# Reading a nanobody interface with ketopantoate hydroxymethyltransferase

The starting design is a nanobody that lays its CDR3 along a strand of ketopantoate hydroxymethyltransferase from Paenibacillus. Every structure and binding outcome here comes from computational prediction, with nothing measured at the bench.

Target: MDQEILNDLALHLNSRITKVVLNGVYEITDFIVKEVTASTVVLNFLIPADDVSLVTLIEVKGDNLRISSKPVNVPITSDNLMLETFDITEVTN

Starting nanobody: EVQLVESGGGLVQPGGSLRLSCAASGFTISNYGMSWVRQAPGKGLEWIGTIFTSGRILYNPSLKSLVTISRDNSKNTLYLQMNSLRAEDTATYYCAAGPGGGIIALFGEGAYWGQGTTVTVSS

Structure prediction before any mutation:
């Protein structure tokens, strides 16, 4: 599968992402970076310590769409700069 | 003891170039995702790029043409080459170590980072 097609799939995934949701309730829509590079969706965002003190769930969502859901255990005592990536790859032998 | 020490900052004229270094001790950088992050005065944190354990490098797309990340595993040192510097590149530059994949903290809890080195771009 050509690199150009893998990149197009990543662009489509990026177009479906609208927010990160913490603990099922706290929404982050102001991404520092939300782009595709090298068939990878790159999400860079800030978790503000003033608003969140413990993160137990990080979800990546679109409109009526859950894209990923990851249980975590991260105390937030200062602002956290986060990077999440979704790599589009072909599995071959 | 885990330690990251950035160096190479200073005053540079617009259009100039600068190479920053991040010397690591207490761990082997090739086993970690290594990142550069900067913070301009009065601004938020900005991700520059990450070199993963595989050697793959991802850059902030807005900076990709201006910067190059490399590492020298024999010196346990991460580098940031910056070219065509502008006043807006004035910032404190940090290196950070984190896990090699998934959701990672570049700065804050779950990341280890250095004290930073200050770059001032001024005519």
């Amino acid at each position: 599968m050509d690199q150009e097609i893998l990149n197009d799939l990543a662009l489509h995934l990026n177009s479906r992402i609208t927010k990160v949701v913490l603990n099922g309730v706290y929404e982050i829509t102001d991404f520092i970076v939300k782009e595709v590079t090298a068939s990878t969706v790159v999400l860079n965002f800030l978790i503000p310590a003033d608003d969140v003190s413990l993160v137990t769930l990080i979800e990546v969502k679109g409109d009526n769409l859950r894209i990923s859901s990851k249980p975590v255990n991260v105390p937030i005592t200062s602002d956290n700069l986060m990077l999440e990536t979704f790599d589009i790859t072909e599995v071959t032998n | 003891e885990v330690q990251l020490v950035e160096s190479g900052g200073g005053l540079v004229q617009p259009g100039g170039s600068l190479r920053l270094s991040c010397a690591a001790s207490g761990f082997t950088i090739s086993n970690y995702g290594m990142s550069w992050v900067r913070q301009a005065p009065g601004k938020g944190l900005e991700w520059i790029g990450t070199i993963f354990t595989s050697g793959r490098i991802l850059y902030n797309p807005s900076l990709k043409s201006l910067v190059t990340i490399s590492r020298d595993n024999s010196k346990n040192t991460l580098y940031l080459q910056m070219n065509s510097l502008r006043a807006e590149d004035t910032a404190t530059y940090y290196c950070a170590a984190g896990p090699g994949g998934g959701i990672i903290a570049l700065f804050g809890e779950g990341a280890y980072w250095g004290q930073g080195t200050t770059v001032t771009v001024s005519s």

Numbering runs sequentially along each chain, without an antibody scheme. Binder I104, L106 and F107 form backbone hydrogen bonds with target L81 and L83. From the framework, V37 and L45 meet target L81, while W47 covers target V33, V42, N44 and L83.

## T50L and E109L

Binder T50 grazes target L83, while E109 rests on target P75 and hydrogen-bonds to T77 and N80. What do two leucines do to engagement?

They probably weaken it greatly, and no reliable pose emerges. Losing polarity at either site could be responsible.

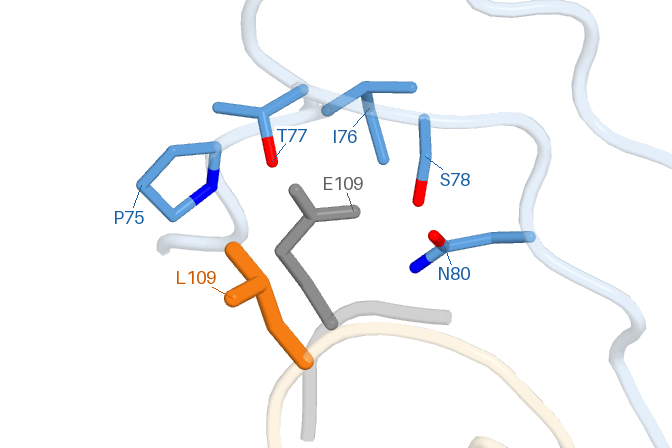
E109L near target P75, T77 and N80, with the old side chain gray, the new one orange and target residues blue. Throughout, dashed lines are the polar contacts of just the one model drawn; the text goes by what most predictions agree on, which may be fewer bonds.

## R56K and I103L

Binder R56 hydrogen-bonds to target A38 and T40 and forms a salt bridge with D87; binder I103 lies against target I58, K70 and E84. Is this pair enhancing, neutral or detrimental?

Enhancing, by prediction, and it becomes the reference. K56 keeps arginine's partners, and L103 trades target I58 for M82. Binder L58 gains target T40, while E109 gains target V74 and loses its T77 bond. Leucine may fit better, though neither substitution is tested alone.

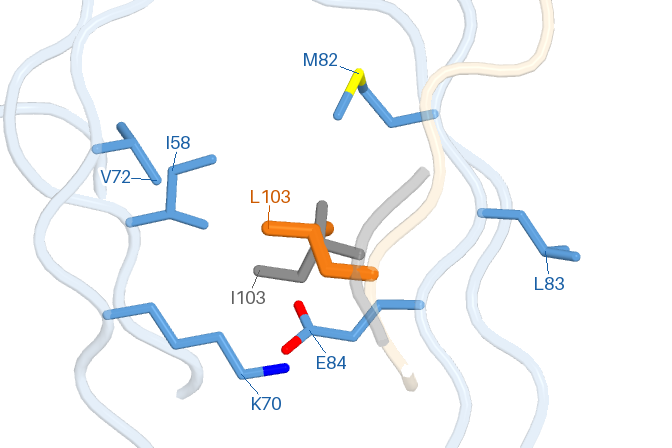
I103L among target I58, K70, M82 and E84.

## L58Y and E109V

Binder L58 touches target T40, and E109 meets target V74, P75 and N80. Does this variant retain, exceed or fall short of the reference's binding?

It is predicted to fall far short, with no dependable placement. Tyrosine may crowd its site, or valine may suit the loop's polar backbone poorly.

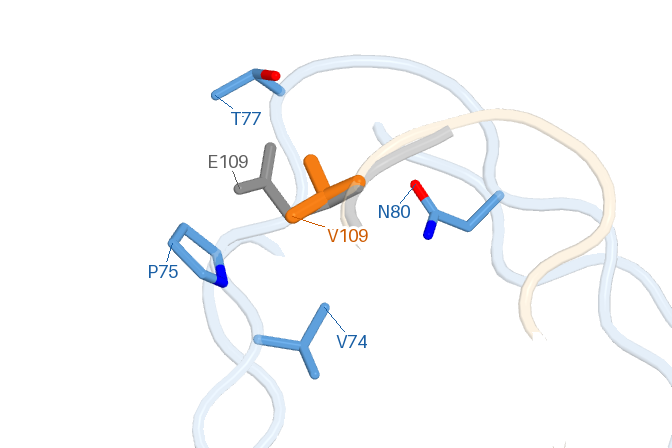
E109V beside target V74, P75, T77 and N80.

## I104V and L106Y

Binder I104 pairs backbones with target L83; L106 does so with target L81 and nestles against L81, M82 and L83. How does engagement respond?

It probably becomes much weaker, and the pose is uncertain. A larger, hydroxyl-bearing ring may disturb leucine's hydrophobic site, although the shorter valine could contribute.

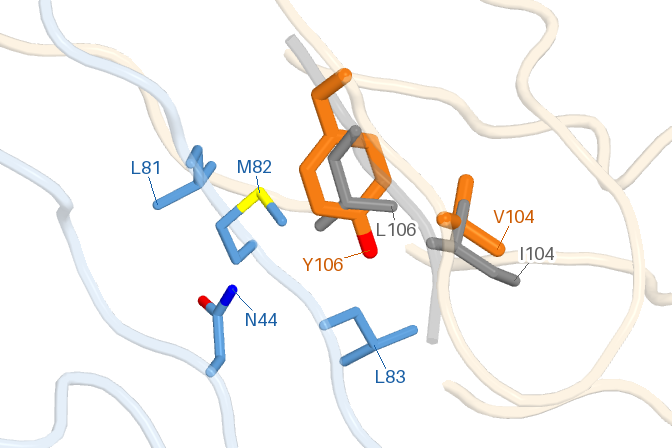
L106Y and I104V with target N44, L81, M82 and L83.

## G33A and E109S

Binder G33, in CDR1, has no lasting target contact, while E109 lies on target V74 and P75. Which way does affinity move?

Predicted affinity rises, and both substitutions enter the reference. S109 keeps the backbone bond to target N80 and adds a hydrogen bond to the backbone of P75. Binder A33 has no steady partner, and L58 leaves target T40. A small polar residue plausibly suits this loop, but alanine may help indirectly.

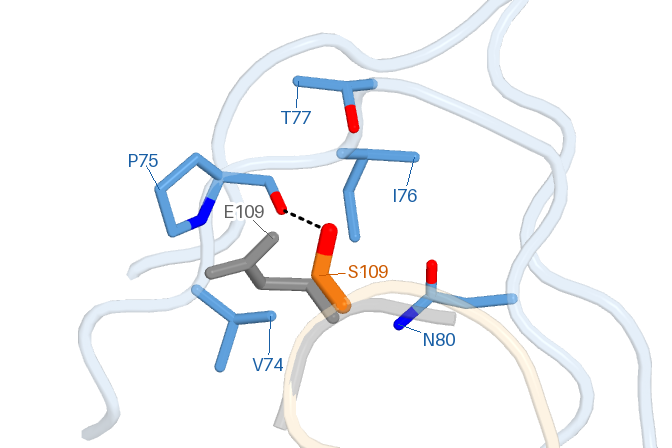
E109S beside target V74, P75, T77 and N80.

## T50E and G108E

Binder T50 brushes target L83, and G108 skims target S78, D79 and N80. Can a variant with two glutamates match the reference?

Its computed binding falls far short, without a convincing pose. Negative charge may be unwelcome beside hydrophobic L83, acidic D79, or both.

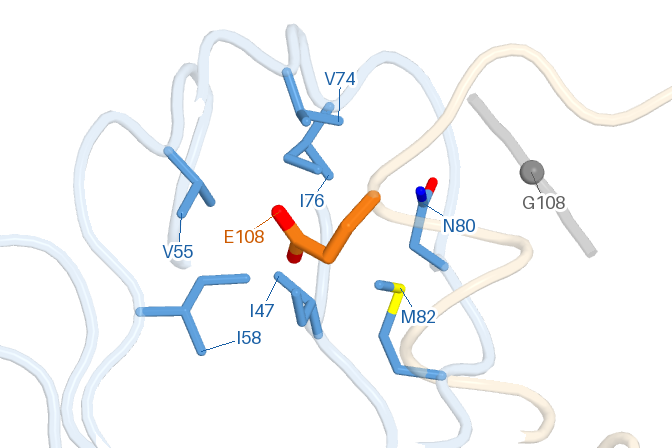
G108E laid onto the reference's pose, with target V74, I76, N80 and M82.

## L58S

Binder L58, in CDR2, now rests against target T37. What does serine mean for engagement?

Probably a large loss. S58 only grazes target T37 and V42. Binder F52 gains packing on target T85, and I104 on target L83, without compensating. This lone substitution suggests that leucine's hydrophobic cover over these strands matters.

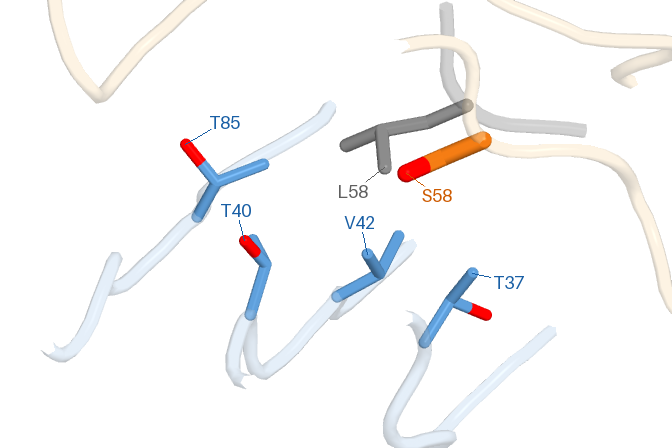
L58S facing target T37, T40, V42 and T85.

## L103F and F107L

Binder L103 contacts target K70, M82 and E84, and F107 pairs backbones with target L81. Does exchanging their side chains help, hurt or change nothing?

It hurts predicted affinity. F103 trades target K70 for I58, and L107 keeps the backbone bond. Binder W47 and P61 both lose target V33, and W47 also loses N44, which suggests that the framework shifts unfavorably.

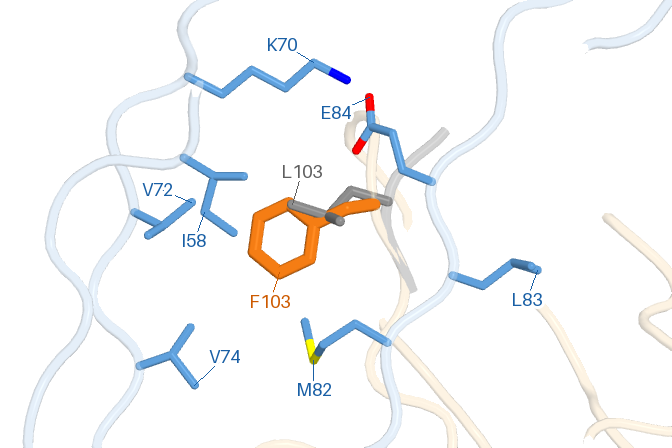
L103F among target I58, K70, M82 and E84.

## F107M

Binder F107 holds target L81 through its backbone. With methionine there, is binding retained, exceeded or diminished?

Modelled binding is greatly diminished, and no trustworthy pose remains. Methionine offers the same backbone, so that bond cannot explain the result. Perhaps the aromatic ring supports the shape of CDR3.

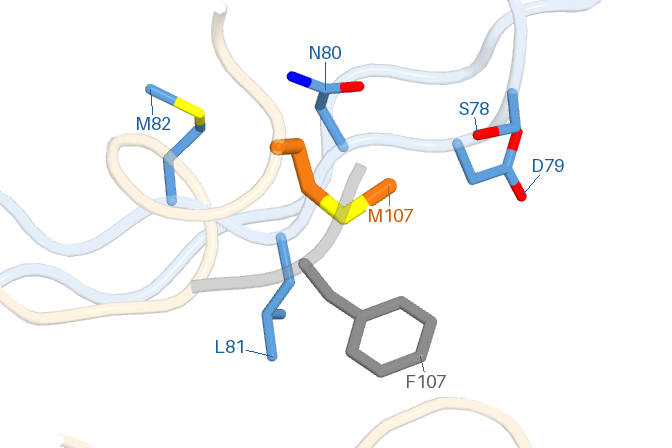
F107M laid onto the reference's pose, near target D79, N80 and L81.

## I104L and L106Y

Binder I104 and L106 bond to the backbones of target L83 and L81, with L106 also tucked against M82. What happens to engagement with leucine and tyrosine?

It probably drops sharply. L104 meets target E84 and Y106 meets target V74 and M82, but both backbone bonds vanish, as does one between binder G102 and target T85. Binder A105 now pairs with target L83, suggesting that the strand slips out of register. Tyrosine is a suspect, though it is never tested alone.

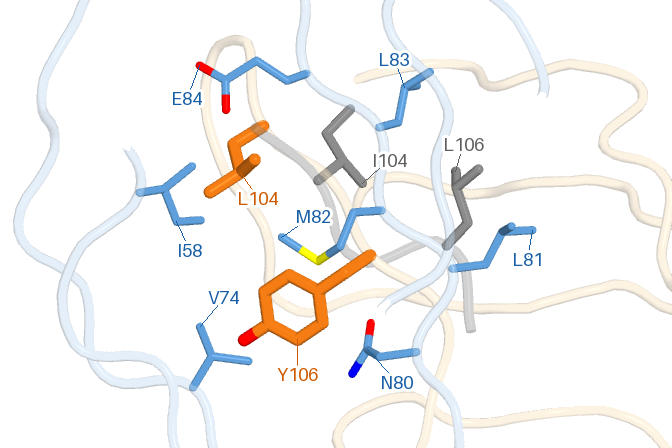
L106Y and I104L with target V74, L81, M82, L83 and E84.

## F107W

Binder F107 makes its backbone bond to target L81. How should we classify the effect of tryptophan?

As enhancing predicted affinity, so W107 joins the reference. The bond persists and binder I104 gains packing on target L83, although V37 and L45 lose target L81. Set beside methionine, this suggests that a broad aromatic side chain helps seat the loop.

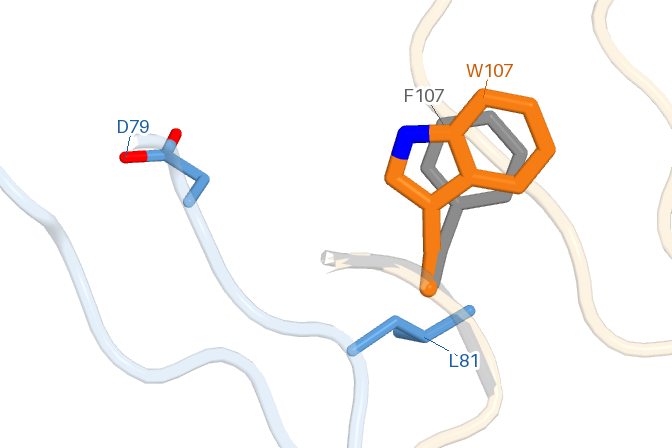
F107W beside target D79 and L81.

## F52H and W107M

Binder F52 lightly touches target L83 and T85, while W107 pairs with target L81. Where does this variant stand against the reference?

Far below it in predicted binding, with no settled pose. Methionine at 107 does this alone too, so we learn little about histidine.

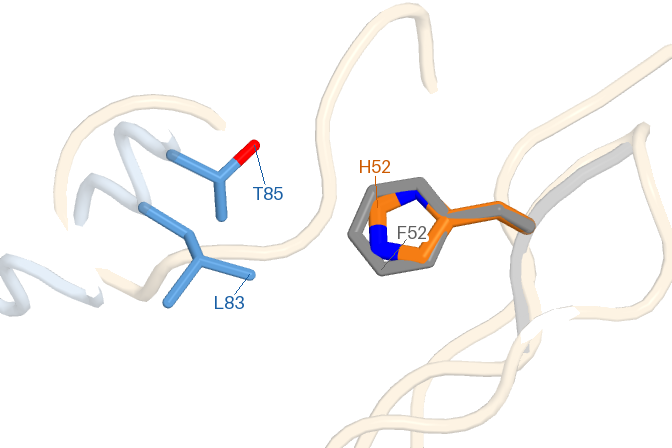
F52H laid onto the reference's pose, near target L83 and T85.

## G108H

Binder G108 just reaches target S78, D79 and N80. What does adding a side chain do to engagement?

It probably weakens it severely. H108 leans on target N80, while binder S109 loses its bond to target P75. Glycine's small size or backbone freedom may let its neighbor sit properly.

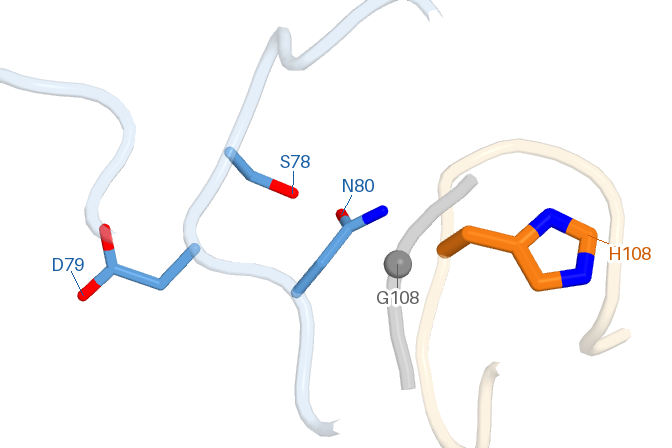
G108H against target S78, D79 and N80.

## K56I, W107I and G108S

Binder K56 bonds to target A38, T40 and D87, W107 pairs with target L81, and G108 skirts the loop around target D79. Is the trio enhancing, neutral or detrimental?

Strongly detrimental in the prediction, which yields no credible pose. Losing the ring and the glycine could suffice, though all three effects are entangled.

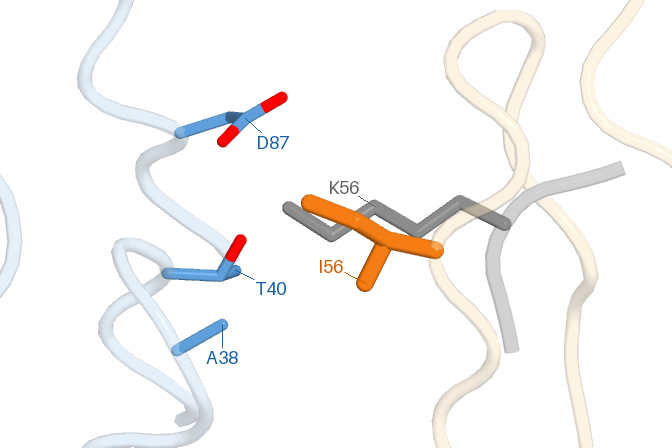
K56I near target A38, T40 and D87.

## F52P

Binder F52 makes glancing contact with target L83 and T85. Does proline retain, exceed or fall short of the reference's binding?

It roughly retains predicted binding, and the reference keeps F52. P52 has no steady contact, but binder T50, K56 and L58 gain packing on target L83, A38 and V42, respectively. The ring seems dispensable, perhaps because its neighbors compensate.

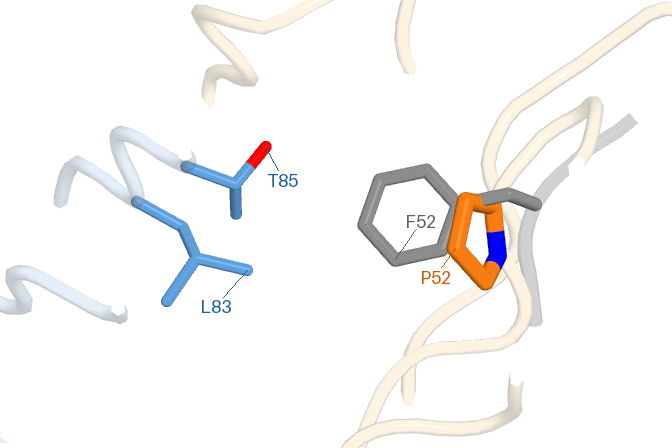
F52P near target L83 and T85.

## K56W, G102H and I104W

Binder K56 bonds to target A38, T40 and D87, while G102 and I104 pair backbones with target T85 and L83. What do three larger side chains do to engagement?

They probably strengthen it, and all are carried forward. H102 keeps its backbone bond and adds a hydrogen bond to target T85, while W104 preserves the pairing and packing with target L83. W56 has no stable contact, so the salt bridge appears unnecessary here. Binder L58 gains target V42, and L103 loses target M82. Histidine's added bond may help, but no single substitution can take the credit.

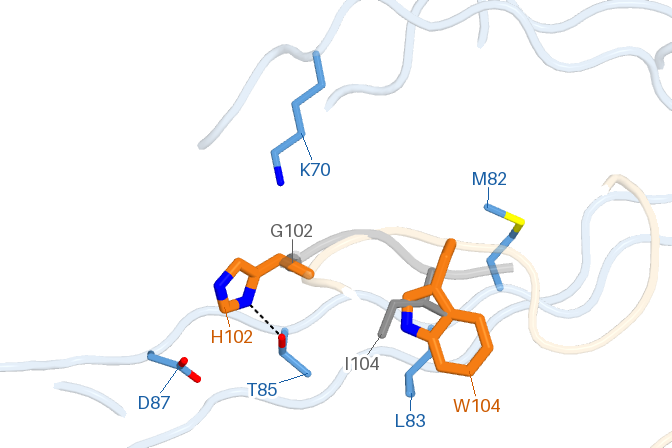
G102H and I104W with target K70, M82, L83, T85 and D87.

## The resulting design and what the target wants

The best design overall carries G33A, R56W, G102H, I103L, I104W, F107W and E109S. It is predicted to bind far better than the start, through a confidently modelled interface.

Final nanobody: EVQLVESGGGLVQPGGSLRLSCAASGFTISNYAMSWVRQAPGKGLEWIGTIFTSGWILYNPSLKSLVTISRDNSKNTLYLQMNSLRAEDTATYYCAAGPGGHLWALWGSGAYWGQGTTVTVSS

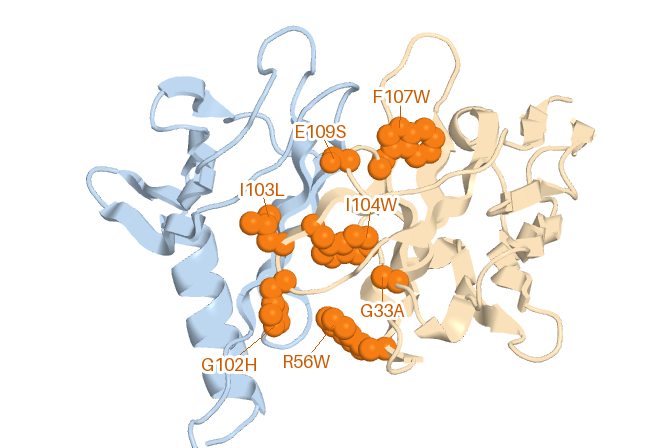
The final complex, with the target pale blue, the binder pale orange and side chains that differ from the start as orange spheres.

The predictions favor a CDR3 whose backbone stays in register with target L81, L83 and T85. On the binder, that goes with leucine at 103 and 106, an aromatic residue at 107, preferably tryptophan, and glycine at 108. H102, W104 and a small polar S109 are favored too, though each is seen only in combination. Alongside that strand, binder V37, W47, L58 and P61 supply hydrophobic cover over target V33, T37, V42, L81 and L83.

The predictions disfavor serine at binder 58, methionine at 107 and histidine at 108. Less directly, they argue against tyrosine at 106, hydrophobic residues at 109 and glutamates at 50 and 108. Above all, they favor side chains that leave the backbone pairing undisturbed.